# Side-chain preferences of a nanobody modelled against a DUF3791 protein

The target is a DUF3791 domain-containing protein from Oscillospiraceae, or possibly one domain of it: MSRETTEFVIYIINEVANTRGLYPSKVYKVMESTGCISKYLIPFYDVLHSMSSQSVVEDVLEYVTSRGESL

The starting binder is a nanobody of 122 residues: EVQLQASGGGLVQAGGSLRLSCAASGSNWRMSSAAWYRQSPGKERELVAKSALRVTEYADSVKGRFTISNDAAKNTVDLQMNSLKPEDTAVYYCNADLYNPLARAGDFPDVWGQGTQVTVSS

Predicted structure:
Amino acid sequence: MSRETTEFVIYIINEVANTRGLYPSKVYKVMESTGCISKYLIPFYDVLHSMSSQSVVEDVLEYVTSRGESL
Amino acid sequence: EVQLQASGGGLVQAGGSLRLSCAASGSNWRMSSAAWYRQSPGKERELVAKSALRVTEYADSVKGRFTISNDAAKNTVDLQMNSLKPEDTAVYYCNADLYNPLARAGDFPDVWGQGTQVTVSS
Repeated sequence: MSRETTEFVIYIINEVANTRGLYPSKVYKVMESTGCISKYLIPFYDVLHSMSSQSVVEDVLEYVTSRGESL
Repeated sequence: EVQLQASGGGLVQAGGSLRLSCAASGSNWRMSSAAWYRQSPGKERELVAKSALRVTEYADSVKGRFTISNDAAKNTVDLQMNSLKPEDTAVYYCNADLYNPLARAGDFPDVWGQGTQVTVSS
């Protein structure tokens, strides 16, 4: 995974954490266990990094919710 | 054992349209993200289109002509191919990351379908 993609994933984890009032470690665990990082953020980086952070946060919340988790 | 089934290929004249469909076997599996690839004889397999949630990406050679879409009700991912050219002739393969909404193990198998032949005559 490139440095740019790694930085983007970390940035989005913290944006979700700030938006939902959660610890980043909790957000990471949920995003990782549902595949949000490996199956969404990383493969679609080229499009996602150009979107607003709020739009990506909304996508993350929808992604994990569809897999039976919540943040 | 989960499998993907790609269908909708065939012979069509240049300028025509075809719609490919990709479905997962078994009622418990859902498509998390999906992609269509194609391979012409003697060439490397190339990405045509991929999608997850609201995000789609296309190869430059097909932008504006092909549309990938997910149908949650049918549990399929489709590729609408318009304005077909002879250069689009290839075997088309679908690929998807699947998940089981009843399982929480985080196992998301990456599965490939058998190809479907698309032939575009001039």

The site combines the target's aromatic Tyr40, Phe44 and Tyr63 with acidic Asp46, Asp59 and Glu62 and basic Lys39 and Arg67. All are helical except Phe44, which lies in a loop. The nanobody approaches with all three complementarity-determining regions (CDRs), and its numbering is sequential rather than an antibody scheme.

Every structure and outcome here comes from computational prediction, with nothing measured in a laboratory. Each mutant is built on the baseline, the best design so far, and compared with it.

## 1. Methionine in place of Glu57

In the binder's CDR2, Glu57 rests on the target's Val47 and hydrogen-bonds to its backbone, but lies near the like-charged Asp46. With methionine, predicted affinity improves, and the mutant becomes the baseline.

Met57 gives up the hydrogen bond and packs against the target's Phe44, Asp46 and Val47, while the binder's Arg54 and Tyr99 gain contacts. A flexible, nonpolar chain probably helps by relieving repulsion and covering a hydrophobic patch.

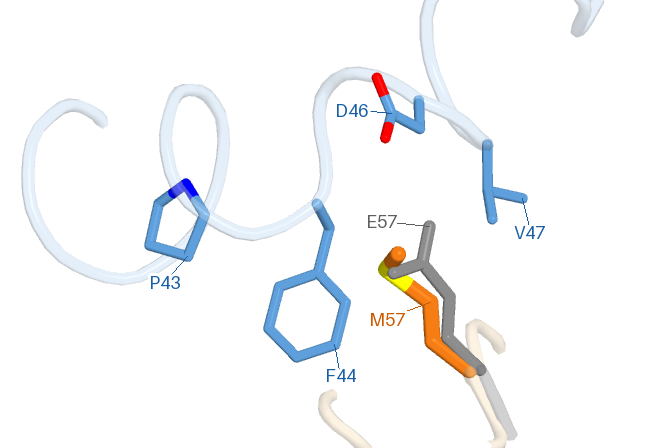
Methionine (orange) in place of Glu57 (gray), with target residues Pro43, Phe44, Asp46 and Val47 (blue). The close-ups each come from a single predicted structure, whose polar contacts are dashed; the text follows the consensus of the predictions, so the two can differ.

## 2. Valine in place of Ser51, aspartate in place of Asn100

The binder's Ser51, in CDR2, only grazes the target's Phe44, and Asn100, in CDR3, has no lasting target contact. Compared with the baseline, the pair is predicted to enhance affinity, and both changes are kept.

Neither new residue adds a contact, and the binder's Arg54 loses its recently gained ones with the target's Met51 and Glu58. The contacts leave the improvement unexplained, and neither change can be credited alone.

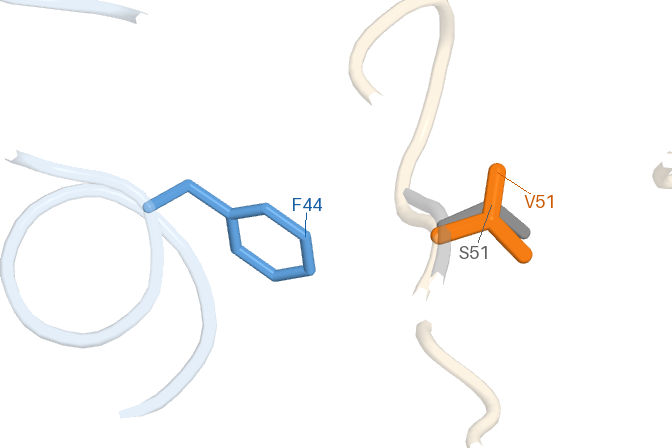
Valine in place of Ser51, with the target's Phe44.

## 3. Arginine in place of Tyr99

Tyr99, in the binder's CDR3, lies against the target's Ser66 and Arg67. Given arginine here, the binder is expected to bind less strongly, so tyrosine stays.

Arg99 hydrogen-bonds to the backbone of both residues but brings positive charge close to Arg67, and the binder's Ala105 loses the target's Glu69. Repulsion may outweigh the new bonds.

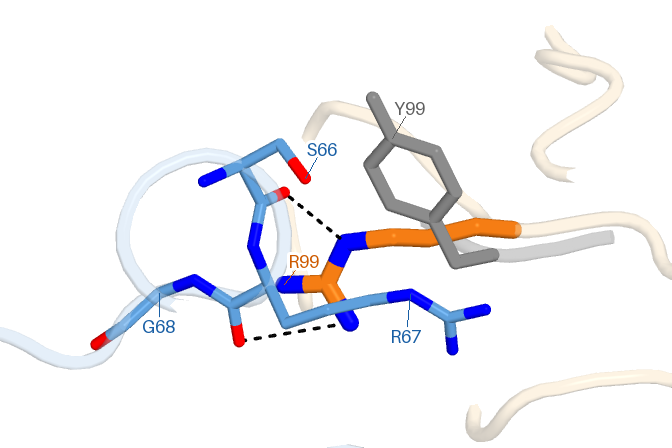
Arginine in place of Tyr99, with the target's Ser66, Arg67 and Gly68.

## 4. Lysine in place of Thr56, glutamate in place of Asp97

The binder's Thr56, in CDR2, brushes the target's Val47, while Asp97, in CDR3, packs against the target's Lys39 and forms a salt bridge with it. Weaker binding is computed for this mutant, which is set aside.

Lys56 remains peripheral and Glu97 keeps the salt bridge, so the contacts reveal neither the cause nor the responsible change.

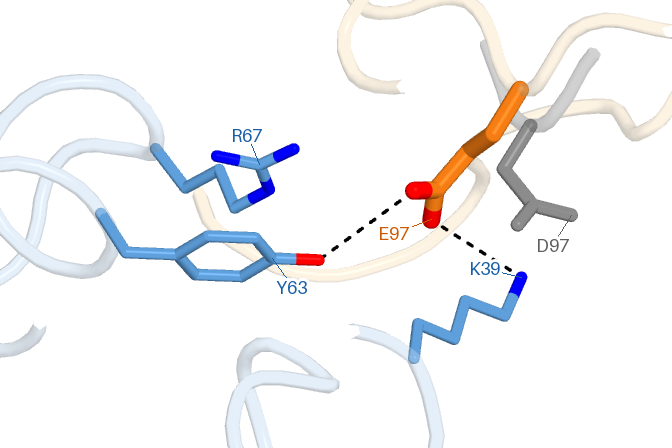
Glutamate in place of Asp97, with the target's Lys39, Tyr63 and Arg67.

## 5. Lysine in place of Val51, tryptophan in place of Asp97

The binder's Val51 scarcely meets the target's Phe44, and Asp97 pairs with the target's Lys39. Predicted binding after these changes is far worse than the baseline's, and neither is kept.

Lys51 stays marginal, and Trp97 touches Lys39 without a salt bridge. The binder's Tyr99 and Ala105 lose the target's Ser66 and Glu69, respectively. Added bulk may displace CDR3, though either change could be responsible.

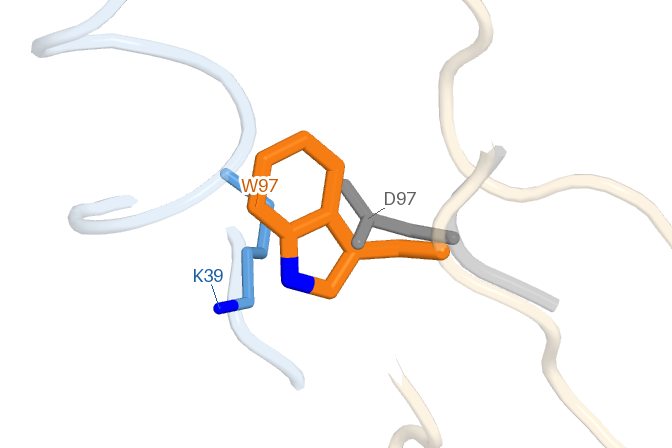
Tryptophan in place of Asp97, with the target's Lys39.

## 6. Proline in place of Ser32

Ser32, in the binder's CDR1, hydrogen-bonds to the target's Tyr63 and Arg67. Of baseline and mutant, the baseline is by far the better predicted binder, and it stands.

Pro32 makes only glancing contact with the target's Ser66 and Arg67, and the binder's Met57 and Ala105 also lose contacts. The missing hydrogen bonds could matter, as could the constraint that proline's ring places on the backbone.

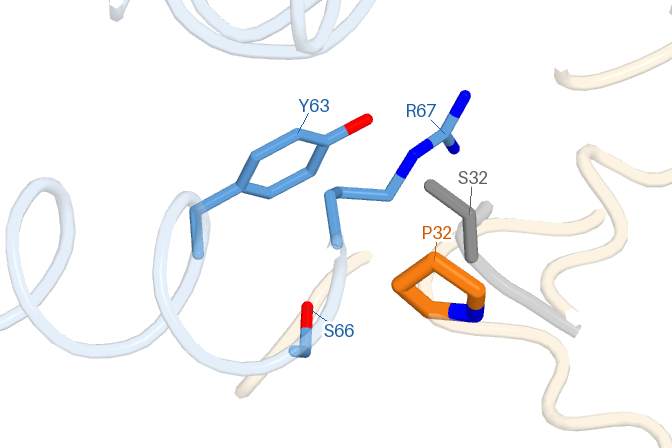
Proline in place of Ser32, with the target's Tyr63, Ser66 and Arg67.

## 7. Glycine in place of Ser32

This change removes the binder side chain at the position that bonds to the target's Tyr63 and Arg67. Modelled affinity improves, and the mutant becomes the baseline.

Gly32 hardly reaches Arg67, but the binder's neighbouring Ser33 gains a hydrogen bond to the backbone of the target's Lys39, while Asp97 loses its salt bridge there. Serine's bonds thus appear dispensable, and a small, flexible residue may let CDR1 settle better.

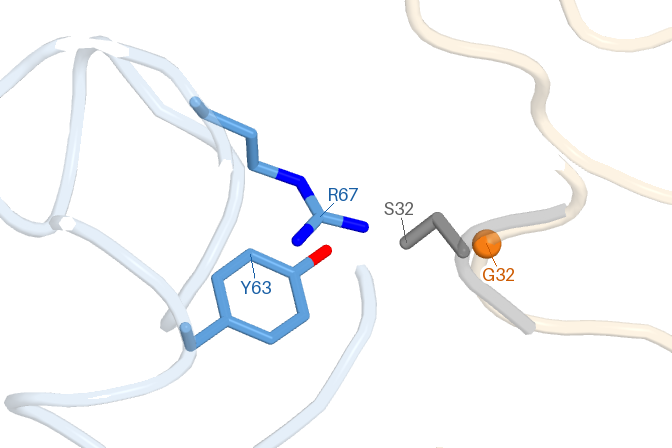
Glycine in place of Ser32, with the target's Tyr63 and Arg67.

## 8. Asparagine in place of Arg54, serine in place of Asp110

Arg54, in the binder's CDR2, forms a salt bridge with the target's Asp59 and a hydrogen bond to the backbone of Ser55. The binder's Asp110, in CDR3, skims the target's Lys39. Together the changes are predicted to reduce affinity, and both are dropped.

Neither replacement holds a contact. Losing arginine's reach and charge is the likelier cause, although this mutant does not isolate it.

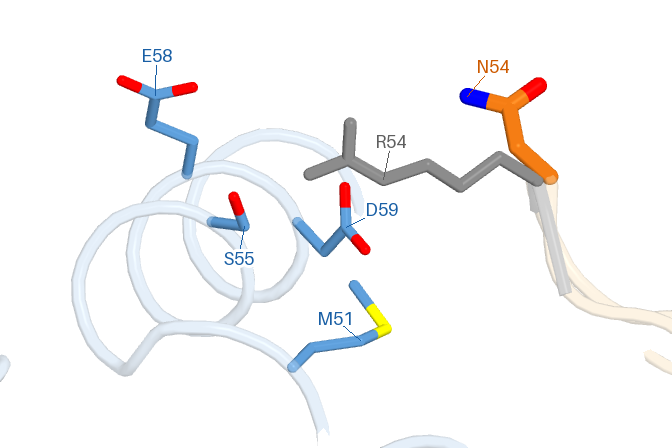
Asparagine in place of Arg54, with the target's Met51, Ser55, Glu58 and Asp59.

## 9. Isoleucine in place of Leu53, asparagine in place of Asp110

Leu53, in the binder's CDR2, nestles among the target's Tyr40, Asp59, Glu62 and Tyr63, while Asp110 is marginal to the target's Lys39. So changed, the binder is expected to bind less strongly, and the baseline stands.

Ile53 misses Glu62 and Asn110 has no steady partner, although the binder's Arg54 and Asp97 gain salt bridges. Isoleucine's branching may fit poorly, but the loss of charge at 110 could also contribute.

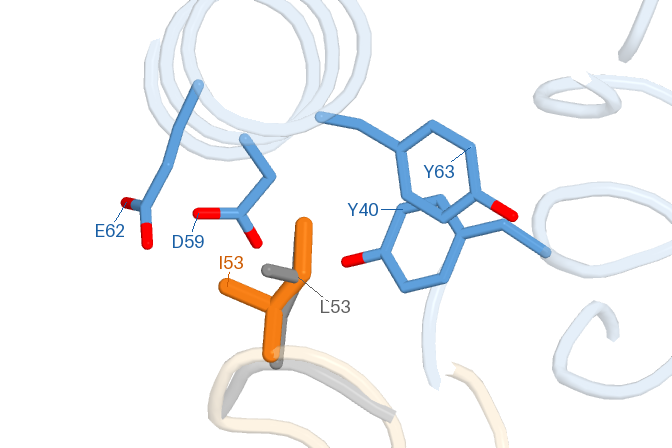
Isoleucine in place of Leu53, with the target's Tyr40, Asp59, Glu62 and Tyr63.

## 10. Histidine in place of Gly32

The binder's Gly32 has only faint contact with the target's Arg67. Much weaker binding is computed for histidine, so glycine remains.

His32 packs on Arg67 and hydrogen-bonds to it and to the target's Ser66. The binder's Asp97 regains its salt bridge, but Ser33 loses its bond to the target's Lys39 backbone. As with proline, a ring here may keep CDR1 from seating well.

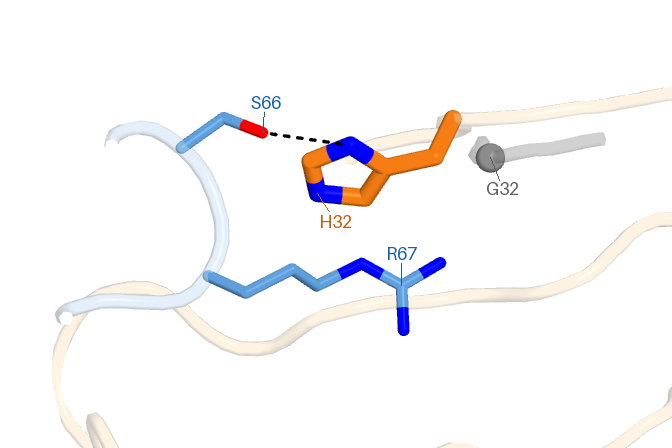
Histidine in place of Gly32, with the target's Ser66 and Arg67.

## 11. Tryptophan in place of Asp97

In this baseline, the binder's Asp97 rests against the target's Lys39 without a salt bridge. Predicted binding with tryptophan alone is worse than the baseline's, and aspartate is retained.

Trp97 touches the target's Gly35 as well as Lys39. A compact acid probably suits these positively charged surroundings better than a bulky ring. Tryptophan may therefore explain part of the loss in mutant 5, though the baselines differ.

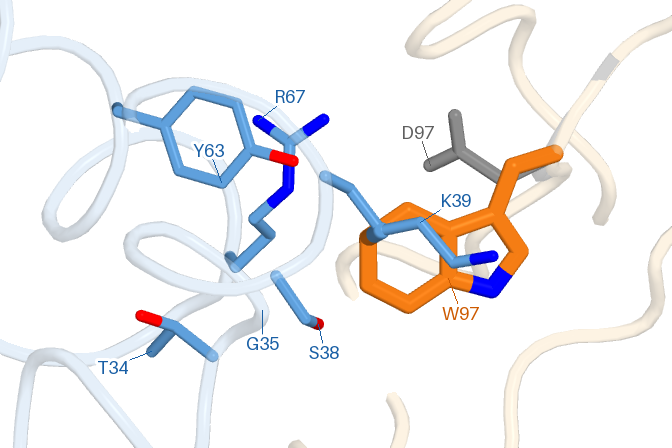
Tryptophan in place of Asp97, with the target's Thr34, Gly35, Ser38, Lys39, Tyr63 and Arg67.

## 12. Glycine in place of Ala52, glutamate in place of Met57

In the binder's CDR2, Ala52 sits on the target's Tyr40 and Phe44, and Met57 covers Phe44, Asp46 and Val47. Of the two designs, the predictions favor the baseline by a wide margin, and it is kept.

Gly52 barely reaches the aromatic rings, Glu57 again lies near Asp46, and the binder's Leu53 loses the target's Tyr63. Mutant 1 suggests that glutamate bears some of the cost; losing alanine's methyl group may add to it.

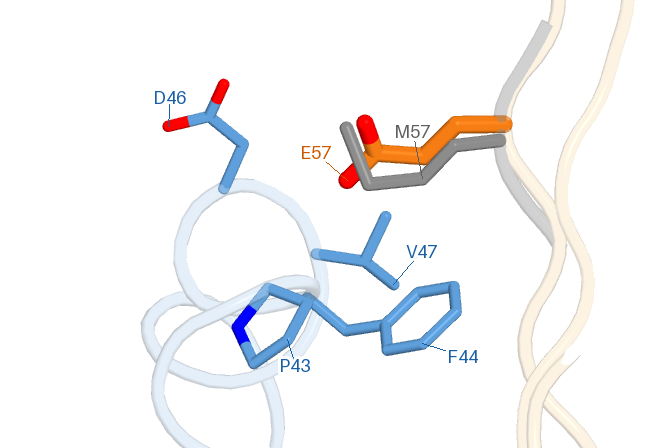
Glutamate in place of Met57, with the target's Pro43, Phe44, Asp46 and Val47.

## 13. Tryptophan in place of Met57

The binder's Met57 lies across the target's Phe44, Asp46 and Val47. With tryptophan, predicted affinity diminishes, so methionine stays.

Trp57 finds no stable target contact. Hydrophobicity alone seems insufficient, perhaps because a rigid ring cannot follow the surface as methionine does.

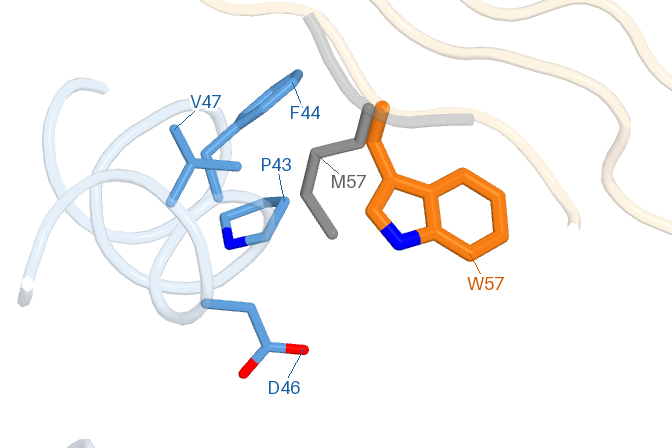
Tryptophan in place of Met57, with the target's Pro43, Phe44, Asp46 and Val47.

## 14. Glutamate in place of Leu53

The binder's Leu53 contacts the target's Tyr40 and Tyr63 along with Asp59 and Glu62. Glutamate is predicted to reduce affinity relative to the baseline and is not adopted.

Glu53 keeps only the tyrosines, and the binder's Val55 loses Tyr40. The neighbouring acids probably repel the new carboxylate.

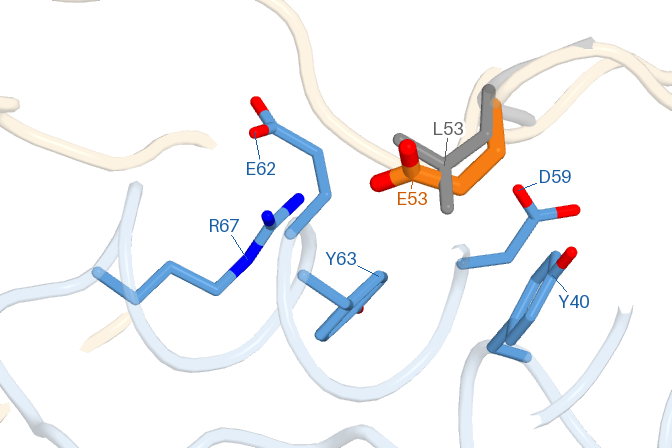
Glutamate in place of Leu53, with the target's Tyr40, Asp59, Glu62, Tyr63 and Arg67.

## 15. Isoleucine in place of Asn28, asparagine in place of Asp100

Neither the binder's Asn28, in CDR1, nor its Asp100 engages the target steadily. With both changes, it is expected to bind about as strongly, and the baseline is unchanged.

The replacements also lack steady contacts, though the binder's Asp97 gains a salt bridge with the target's Arg67. Both positions appear tolerant, unless opposing effects cancel.

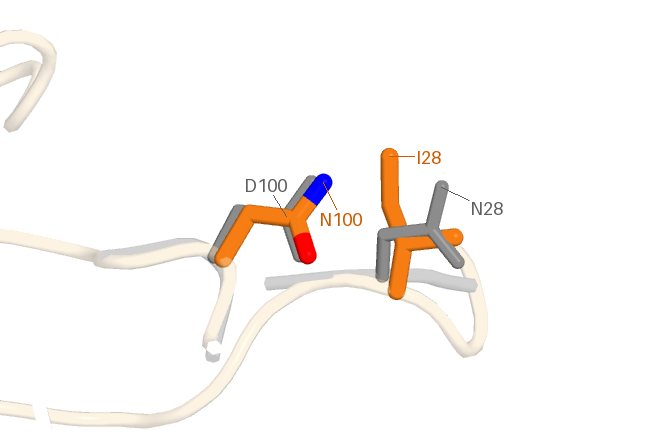
Isoleucine in place of Asn28 and asparagine in place of Asp100, with no target residue near enough to draw.

## 16. Phenylalanine in place of Leu53

The binder's Leu53 occupies the space among the target's Tyr40, Asp59, Glu62 and Tyr63. Weaker binding is computed for phenylalanine, so leucine remains.

Phe53 keeps the same partners. Elsewhere in the binder, Asp97 gains a salt bridge with the target's Arg67, while Phe108 loses contact with that arginine. Together with the isoleucine and glutamate mutants, this suggests a spot selective for both shape and charge.

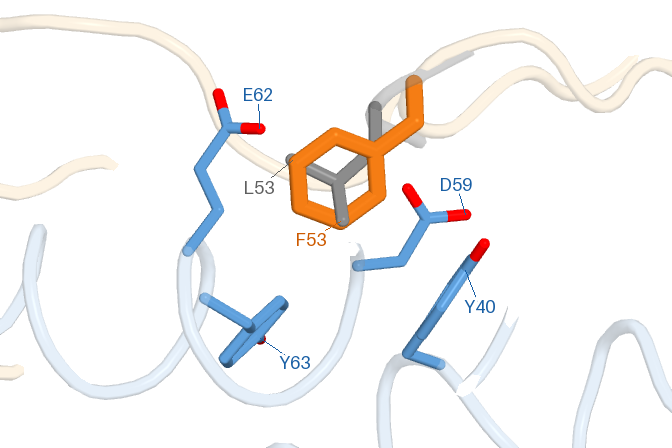
Phenylalanine in place of Leu53, with the target's Tyr40, Asp59, Glu62 and Tyr63.

## The best design and what the target favors

The best design is mutant 7, carrying Gly32, Val51, Met57 and Asp100. Its interface is modelled with confidence, and its predicted binding is far better than the starting binder's.

Its sequence is: EVQLQASGGGLVQAGGSLRLSCAASGSNWRMGSAAWYRQSPGKERELVAKVALRVTMYADSVKGRFTISNDAAKNTVDLQMNSLKPEDTAVYYCNADLYDPLARAGDFPDVWGQGTQVTVSS

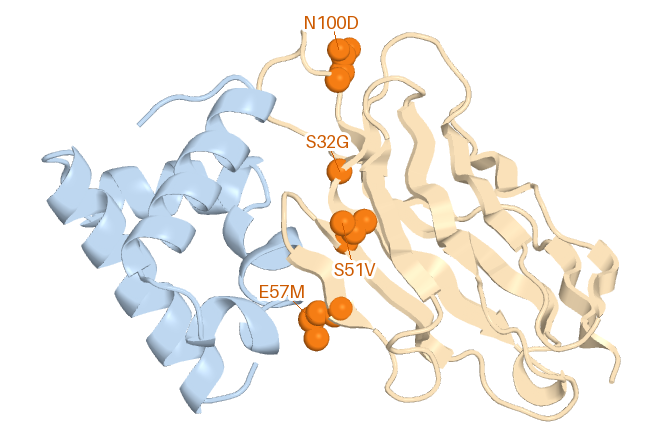
The final complex, with the target pale blue, the binder pale orange and side chains that differ from the start as orange spheres.

The predictions favor a CDR2 that covers the target's Tyr40, Phe44 and Val47 with modest nonpolar side chains: Ala52, Leu53, Val55 and a flexible Met57. At the edges, the binder's Lys50 bonds to the target's Pro43 backbone, and Arg54 supplies a long positive side chain for the target's Asp59. Lys50 and Val55 were never varied, and Ala52 and Arg54 only in pairs, so their roles are less certain.

In CDR1, the predictions favor glycine at 32, with Ser33 bonding to the target's Lys39 backbone. In CDR3, they favor a compact acid at 97 beside that lysine and a neutral aromatic at 99 against the target's Ser66 and Arg67, with the binder's Ala105 and Phe108 resting on the target's Thr34.

They disfavor acids at binder positions 53 and 57, arginine at 99, proline or histidine at 32, and large rings at 53, 57 and 97. Added hydrogen bonds or salt bridges do not reliably improve predicted binding when fit or charge is compromised.